Target, a bacterial cytochrome P450 sequence from Streptomyces: MPTTDMPLAPMSPDAAISAFSYLRAVQADDVEADREFASGEPRMPELLVDVVERIVVPVTALPGPEAGEPCADTFALEALGRVFVTSLRSWAQAGPDTAEGVARAVIDFAAQFLTEDHEDVADTLRQLEAVGVGQALDAHPAPATRTRCA
Starting binder, a nanobody: QVQLVETGGGLVQAGGSLRLSCVASGGTGSIILMGWFRQAPGKERDFVAGIRVIGGRTYYQDSVKGRFTISRDNAKNTVYLQMNSLKPEDTAVYYCKADRLGVDTSFGVDPVWGRGTLVTVSS

In silico complex, binder last:
Amino acid sequence: MPTTDMPLAPMSPDAAISAFSYLRAVQADDVEADREFASGEPRMPELLVDVVERIVVPVTALPGPEAGEPCADTFALEALGRVFVTSLRSWAQAGPDTAEGVARAVIDFAAQFLTEDHEDVADTLRQLEAVGVGQALDAHPAPATRTRCA
Amino acid sequence: QVQLVETGGGLVQAGGSLRLSCVASGGTGSIILMGWFRQAPGKERDFVAGIRVIGGRTYYQDSVKGRFTISRDNAKNTVYLQMNSLKPEDTAVYYCKADRLGVDTSFGVDPVWGRGTLVTVSS
């Protein structure tokens, strides 16, 4: 019986913003920002796994537009992505001290699978953040008084 | 809520060039893939070219490789199709498509289509 019997809820906008802010800090080797985000969010390893499961893997496993349907490469990428998520989740369960290691694994994955030659992985993270926050806002429409800070 | 508007179609002689534009508006933040499809009279809608928003990787139907170039202006949420060395068999209505990342991570994408722009290539 697949464990997907419960639909995966999208991240809240605040959770997505927090996770991507941490990823940017780690990618930039900003030691003070890294420490500040980690101390402020003890669930950061879990949020990073959520980013991978809800945003990074689906984007990576997206079929080419010419296919219209999944192919063997799509299934393989999806399977590898699920193994990656499972491994990161097991690591993240060891506690908040795993946040930087999990973050660097996510950054490495994005660099290898989503970043073209001559492109900066920092740009890939910004693009992923825009998409992930967009997804979160689509699922969690903000009250009218708070729509200015997307 | 995402809307796509294509422009740039028209009549051109074989060997000529056209540049199509597709402007996305509305809640465009979750768009992950944009592209062009075409439908000739009496035929099914066929893929022409696509571009990933993340990473910028491009895709082309074999029959247009080397003649067509897809590109995207991130600042304007606009995708372009530069069509060179046009042939009469390129005559079709060209449609812009945008795929949004779905809110259910077990599901792929949520597509949106434009209304199309006619390209006629005369011999």

Where does this nanobody sit? Residues are numbered straight along each chain, not by an antibody scheme. The target's site is mostly helical. One stretch, Glu53 to Val59, runs into a loop holding Leu62, Pro63 and Glu66. Beside it lie Arg82, Val85, Leu114 and a long run from Thr124 to Ala139. Much of this is greasy, but charged residues such as Glu53, Glu66, Glu116 and Asp138 stand around it.

How does the starting binder use that surface? In CDR2, its Ile54 lies among the target's Val59, Leu114, Gln127, Leu128 and Val131, while the Arg52 side chain hydrogen-bonds to the backbone of Val59 and Leu62. In CDR3, Leu101 rests against Ile55, Val131 and Gln135. In CDR1, Ser30 hydrogen-bonds to Asp138. The backbones of Gly55 and Gly102 reach Gln127 and Gln135.

Every structure and every verdict below is computed, not measured in a laboratory. Whether any of these proteins really binds is unknown.

What happens if the binder's CDR2 arginine becomes greasy, Arg52→Ile? The mutant is expected to be a much weaker binder, so the starting binder remains the working design. Arg52 had hydrogen-bonded to the target backbone at Val59 and Leu62 while lying against Leu62. With isoleucine, the model finds no placement it can trust. A likely reason is that isoleucine's nonpolar side chain cannot make those hydrogen bonds.

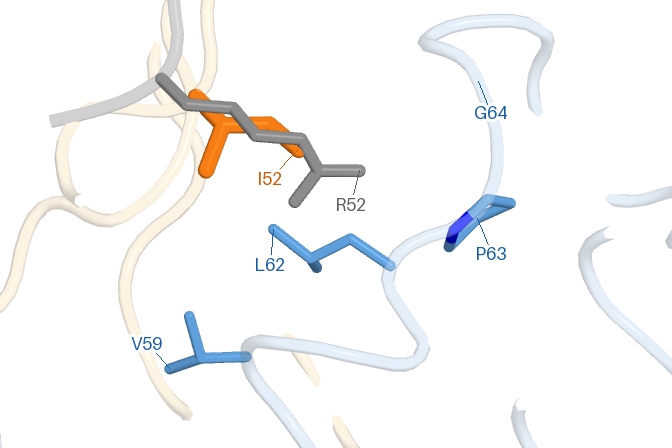
Arg52→Ile, with the old side chain in gray, the new one in orange and the target's Val59, Leu62, Pro63 and Gly64 in blue. The close-ups each come from a single predicted structure, whose polar contacts are dashed; the text follows the consensus of the predictions, so the two can differ.

Now take two small edits together, Ser30→Asn in CDR1 and Leu101→Val in CDR3: what do they do? This mutant, too, is predicted to bind much more weakly, and it is set aside. Ser30 had touched the target's Gly134 and hydrogen-bonded to Asp138; Leu101 had rested on Ile55, Val131 and Gln135. No reliable placement emerges for either replacement. Valine is shorter than leucine and may fill the greasy patch less well, but the two edits cannot be separated.

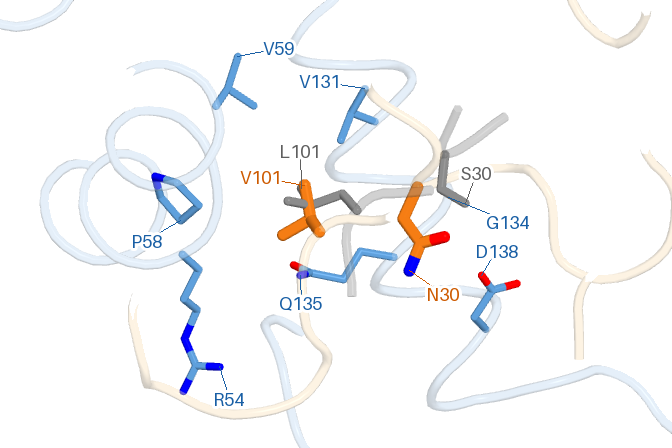
Leu101→Val and Ser30→Asn, near the target's Ile-free edge residues Arg54, Pro58, Val59, Val131, Gly134, Gln135 and Asp138.

Suppose position 52 receives an aromatic residue instead: Arg52→Tyr, alongside Val53→Ile in CDR2 and Arg100→Thr in CDR3. How does that fare? Much weaker binding is expected, and the working design stands. Arg52 again gives up its side-chain bonds to the backbone of Val59 and Leu62. Val53 had only grazed the target's Gln127, and Arg100 only grazed Asp138. The new pose is too uncertain to read. Two positive charges are gone from a site with several acidic residues, which may hurt, though the blame cannot be divided among three edits.

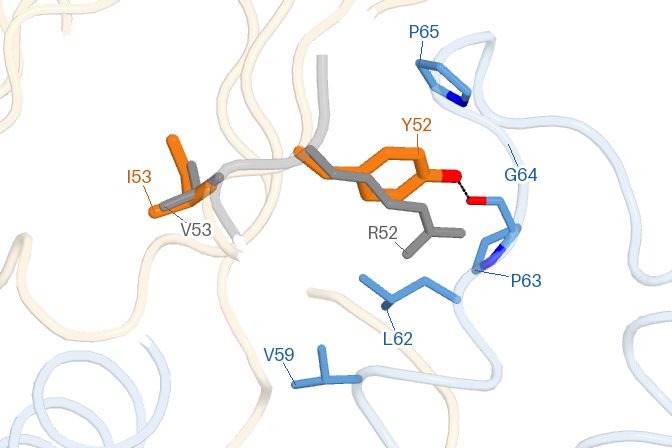
Arg52→Tyr and Val53→Ile, with the target's Val59, Leu62, Pro63, Gly64 and Pro65.

What if two greasy residues each grow a little, Leu33→Phe in CDR1 and Val103→Ile in CDR3? Here the mutant is expected to be a stronger binder, and it becomes the working design. Curiously, Phe33 makes no lasting contact in this pose, whereas Leu33 had rested on the target's Leu62 and Pro65. Ile103 stays against Ala139 but loses Asp138. The whole binder shifts: Ile32 gains Val59, Leu101 gains Pro58, and Ser106 gains a hydrogen bond to Glu53, while Arg52 loses its bond to the Leu62 backbone. The gain may therefore come from the new placement rather than from either side chain directly; which edit matters more is unknown.

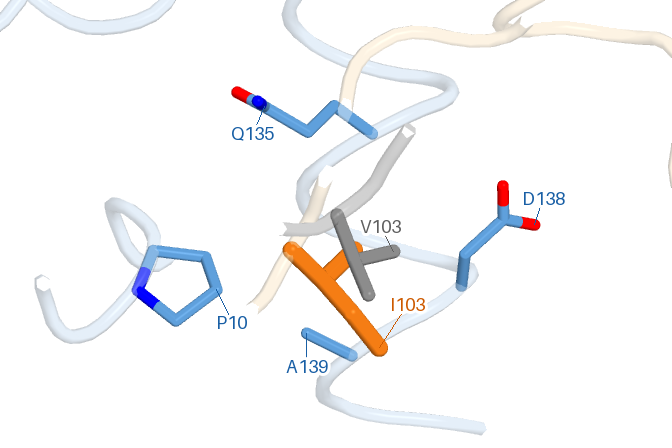
Val103→Ile, beside the target's Pro10, Gln135, Asp138 and Ala139.

Could the CDR2 pocket residue be made much larger, with Ile54→Trp? The prediction is a much weaker binder, so nothing changes in the working design. Ile54 had nestled against the target's Val59, Gln127, Leu128 and Val131. Tryptophan yields no dependable pose. Its bulk is probably too much for a space that isoleucine fills.

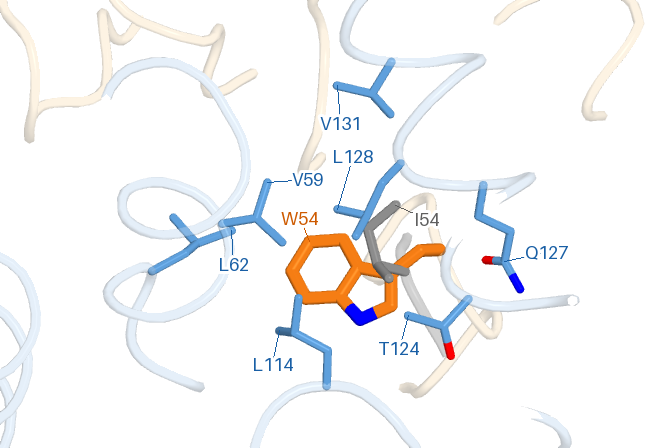
Ile54→Trp, among the target's Val59, Leu62, Leu114, Thr124, Gln127, Leu128 and Val131.

Consider three edits in CDR3: Arg100→Lys, Thr105→Ser and Pro111→Arg. What do they achieve as a set? The mutant is expected to be a stronger binder and is carried forward. Lys100 keeps the salt bridge that Arg100 had made with the target's Asp138, as its positive charge allows. Ser105 just brushes Arg54, where Thr105 had no lasting contact, and Arg111 just brushes Pro63, where Pro111 had none. Nearby, Ser106 now also lies against Glu53. These changes are small, and they don't show which edit helps.

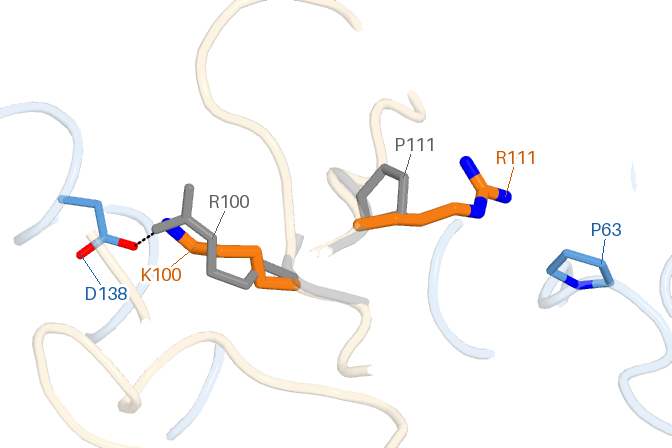
Arg100→Lys and Pro111→Arg, with the target's Asp138 and Pro63.

What follows from Ser30→Tyr in CDR1, Ile54→Glu in CDR2 and Phe107→Lys in CDR3? Much weaker binding is predicted, and the working design is retained. Ser30 had sat on the target's Gly134 and Gln135 with a hydrogen bond to Asp138. Ile54 had filled its greasy pocket, and Phe107 had covered Glu53, Val57, Arg82 and Val85. The model gives no pose worth interpreting. Placing charges where two greasy side chains had been is a plausible cause, but Tyr30 may share in it.

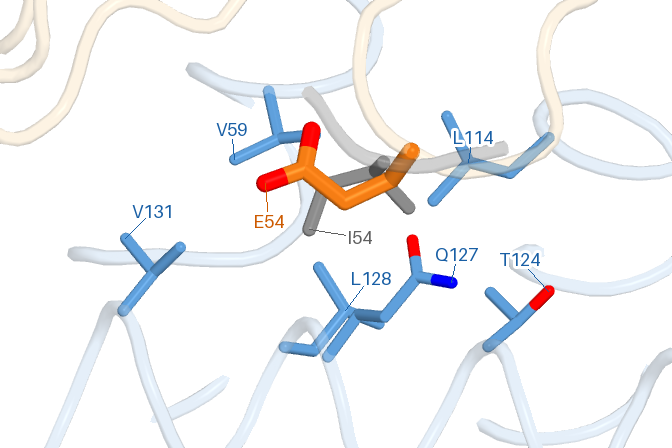
Ile54→Glu, among the target's Val59, Leu114, Thr124, Gln127, Leu128 and Val131.

Can CDR3 carry more aromatic bulk, through Ile103→Tyr and Ser106→Tyr, with Arg111→Pro made at the same time? This mutant is expected to be a much weaker binder and goes no further. Yet Tyr103 keeps the target's Asp138 and Ala139 and adds Pro10. Tyr106, by contrast, trades Ser106's hydrogen bond and contact with Glu53 for Arg82. Phe107 moves off Glu53 and Arg82 toward Ala61, and Pro111 loses the light touch on Pro63. Arg52 swaps its bond to the Leu114 backbone for bonds at Val59 and Leu62. Perhaps the larger Tyr106 crowds Phe107, but no edit is tested alone.

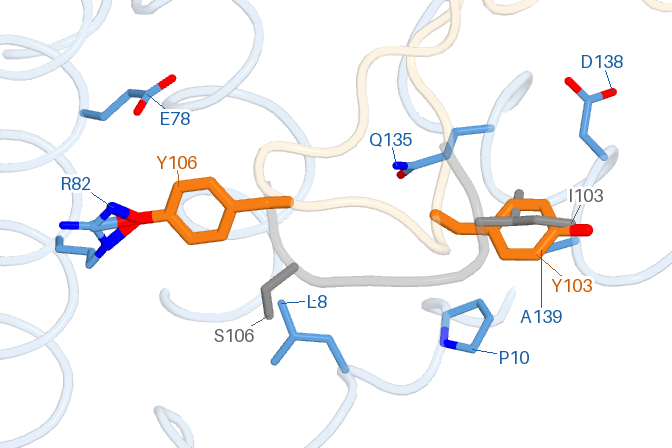
Ile103→Tyr and Ser106→Tyr, with the target's Leu8, Pro10, Glu78, Arg82, Gln135, Asp138 and Ala139.

How much does the CDR1 ring matter, if Phe33→Ala strips it away? The mutant is expected to be a weaker binder, though the drop is less severe than a collapse, and Phe33 stays. Phe33 had rested on the target's Leu62; Ala33 only skims it. Arg52 exchanges its bond to the Leu114 backbone for one to Val59, and Ser106 no longer lies against Glu53. Alanine is probably too small to cover Leu62.

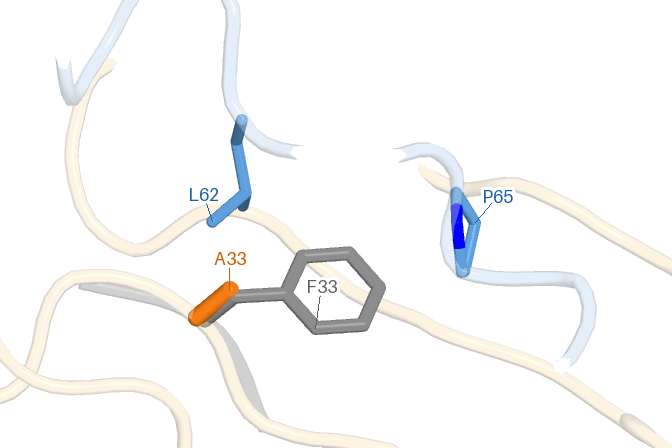
Phe33→Ala, beside the target's Leu62 and Pro65.

What does a larger aromatic do at the edge of CDR2, in Tyr59→Trp? A stronger binder is expected, and the mutant becomes the working design. Tyr59 had made no lasting contact with the target in the preceding pose, while Trp59 lies against Pro63. In CDR3, Val109 also picks up Pro58. Since this edit stands alone, the predicted gain belongs to it, and tryptophan's larger greasy surface is a likely reason.

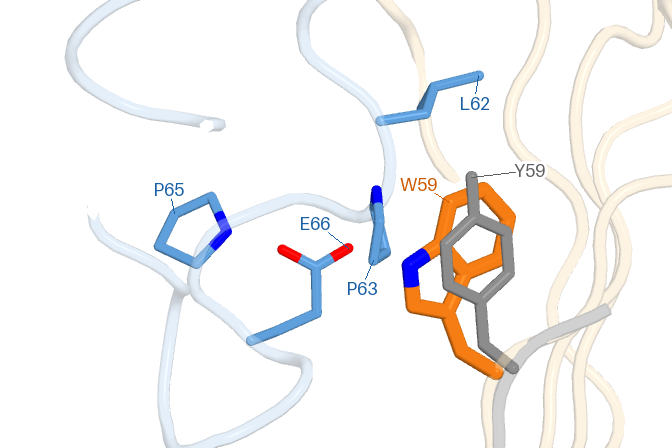
Tyr59→Trp, near the target's Leu62, Pro63, Pro65 and Glu66.

Next, what about Ser30→Gly in CDR1 with Asp99→Leu and Leu101→Phe in CDR3? The result is predicted to bind much more weakly, so the working design is unchanged. Gly30 loses Ser30's hydrogen bond to the target's Asp138, having no side chain to make it. Leu99 removes a negative charge that sat near Glu66 and moves from Leu62 to Pro63. Phe101 keeps all of Leu101's neighbors, Ile55, Pro58, Val131 and Gln135, and adds Val59. Elsewhere, Phe37 loses Glu66, Trp59 loses Pro63 and Ile103 loses Ala139. More contact at one position clearly does not guarantee a better prediction.

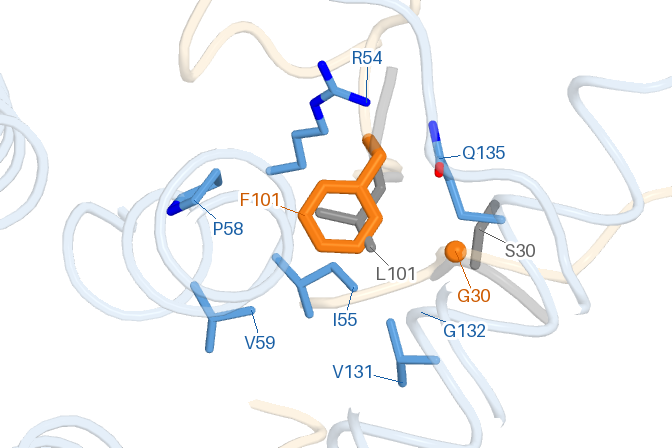
Leu101→Phe and Ser30→Gly, with the target's Arg54, Ile55, Pro58, Val59, Val131, Gly132 and Gln135.

Would a flat ring suit the CDR2 pocket, in Ile54→Phe, combined with Gly108→Ser in CDR3? The mutant is expected to be a much weaker binder and is dropped. Phe54 keeps the target's Val59, Gln127 and Leu128 and gains Leu114, but loses Val131. Position 108 merely shifts from grazing Pro58 to grazing Leu62. Arg52 loses its salt bridge with Glu116, and Phe107 loses its backbone-to-backbone hydrogen bond with Glu53. Which edit causes these losses is not yet clear.

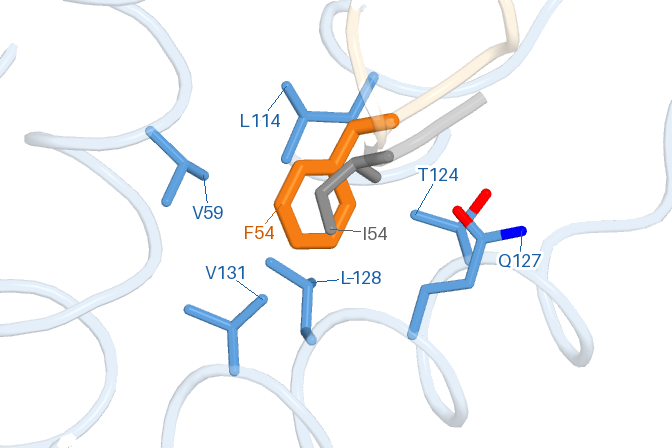
Ile54→Phe, among the target's Val59, Leu114, Thr124, Gln127, Leu128 and Val131.

What becomes of CDR3 with Lys100→Arg, Leu101→Asn and Phe107→Trp? Binding is expected to be much weaker, and the working design holds its place. Arg100 preserves the salt bridge with the target's Asp138. Asn101 gains hydrogen bonds to Gln135 and the Arg54 backbone but gives up Ile55 and Val131. Trp107 loses every contact Phe107 had made with Glu53, Val57, Arg82 and Val85. The polar Asn101 probably suits the greasy patch poorly, though the loss at 107 is just as striking and the two cannot be disentangled.

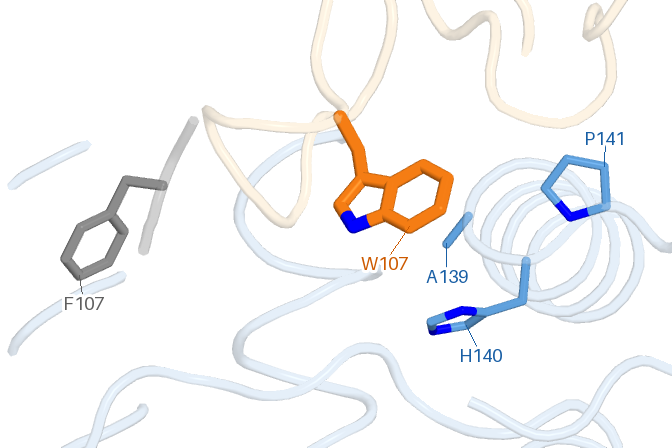
Phe107→Trp, with the old binder laid onto the new pose, near the target's Ala139, His140 and Pro141.

What if two aromatic positions change together, Phe33→Leu and Trp59→Tyr? The mutant is expected to be a much weaker binder, and both aromatics are kept. Leu33 still touches the target's Leu62 but exchanges Pro63 for Pro65; Tyr59 makes the same exchange. Phe47 leaves Ala67 for Pro65 and Glu66, and Arg52 gains a bond to the Leu62 backbone but no longer lies against Val59. Both positions return to their starting residues, with less greasy surface, which may explain part of the loss.

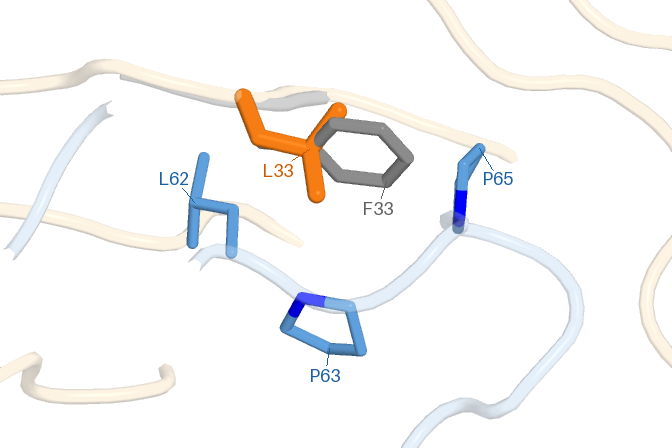
Phe33→Leu, beside the target's Leu62, Pro63 and Pro65.

Is leucine's shape important at 101, if Leu101→Ile is paired with Asp104→Ser? Much weaker binding is predicted, and the pair is rejected. Ile101 retains the target's Ile55, Val131 and Gln135 but loses Pro58. Ser104 drops a faint touch on Pro7. Farther off, Ser30 loses Gly134, Lys100 loses its salt bridge with Asp138, and the backbone of Gly102 loses its hydrogen bond to Gln135. Isoleucine is as greasy as leucine but differently branched, so shape may matter here; Ser104 could also contribute.

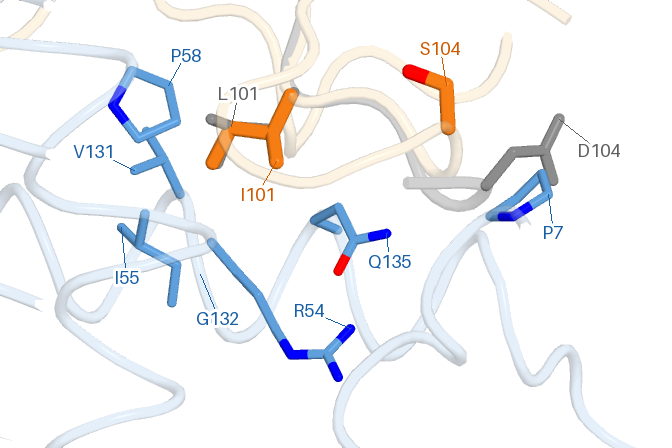
Leu101→Ile and Asp104→Ser, with the target's Pro7, Arg54, Ile55, Pro58, Val131, Gly132 and Gln135.

And Ile54→Phe entirely by itself? It is still expected to be a much weaker binder, so isoleucine remains. Phe54 again gains the target's Leu114 and loses Val131, keeping Val59, Gln127 and Leu128. The edit is therefore harmful in the predictions without any help from Ser108. The contacts alone hardly account for so large a drop; a ring may simply be too bulky here.

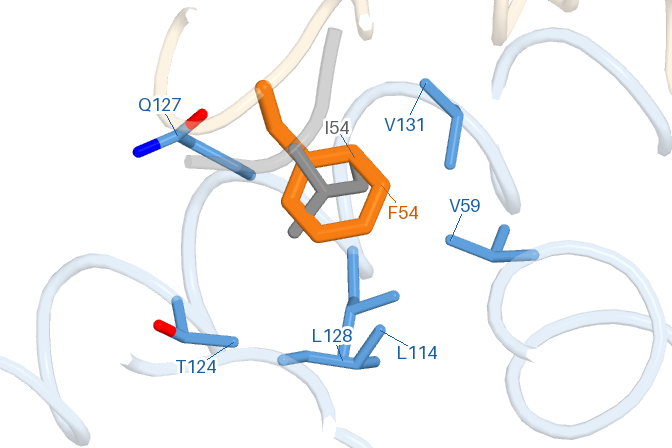
Ile54→Phe as a single edit, among the target's Val59, Leu114, Thr124, Gln127, Leu128 and Val131.

Which design leads overall? It is the one completed by Tyr59→Trp, which also carries Leu33→Phe, Arg100→Lys, Val103→Ile, Thr105→Ser and Pro111→Arg. It is expected to be a much stronger binder than the starting one, and its modelled interface is confident.

Best design: QVQLVETGGGLVQAGGSLRLSCVASGGTGSIIFMGWFRQAPGKERDFVAGIRVIGGRTWYQDSVKGRFTISRDNAKNTVYLQMNSLKPEDTAVYYCKADKLGIDSSFGVDRVWGRGTLVTVSS

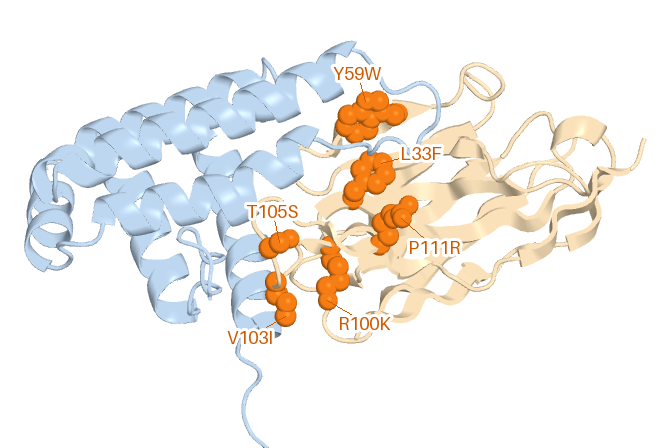
The whole complex, with the target in pale blue, the binder in pale orange and the side chains that differ from the start as orange spheres.

So what does this target want from a binder? The predictions favor a mid-sized, branched, greasy side chain at 54, held among Val59, Gln127, Leu128 and Val131. Isoleucine serves; phenylalanine and tryptophan each fail alone, and glutamate fares badly in company. At 52 they favor arginine, which can bond to the target's backbone and pair with Glu116. Isoleucine there is poor by itself, and tyrosine is poor among other edits.

Around Leu62 and Pro63, they favor aromatic surface: tryptophan at 59, supported by a single edit, and phenylalanine at 33, where alanine is weaker. In CDR3, leucine at 101 and phenylalanine at 107 cover the greasy helical surface. Every replacement tried at either position accompanies a large predicted loss, but always alongside other edits, so that advice is less certain. The same doubt applies to keeping serine at 30, near Asp138, and at 106, near Glu53. A positive charge at 100 suits Asp138, though keeping that salt bridge does not rescue a design that is disturbed elsewhere.

What should be avoided? Chiefly, extra bulk or charge in the pocket at 54, and the loss of arginine at 52. Nor should added contacts be trusted on their own: several mutants gain some and are still predicted to bind far less well.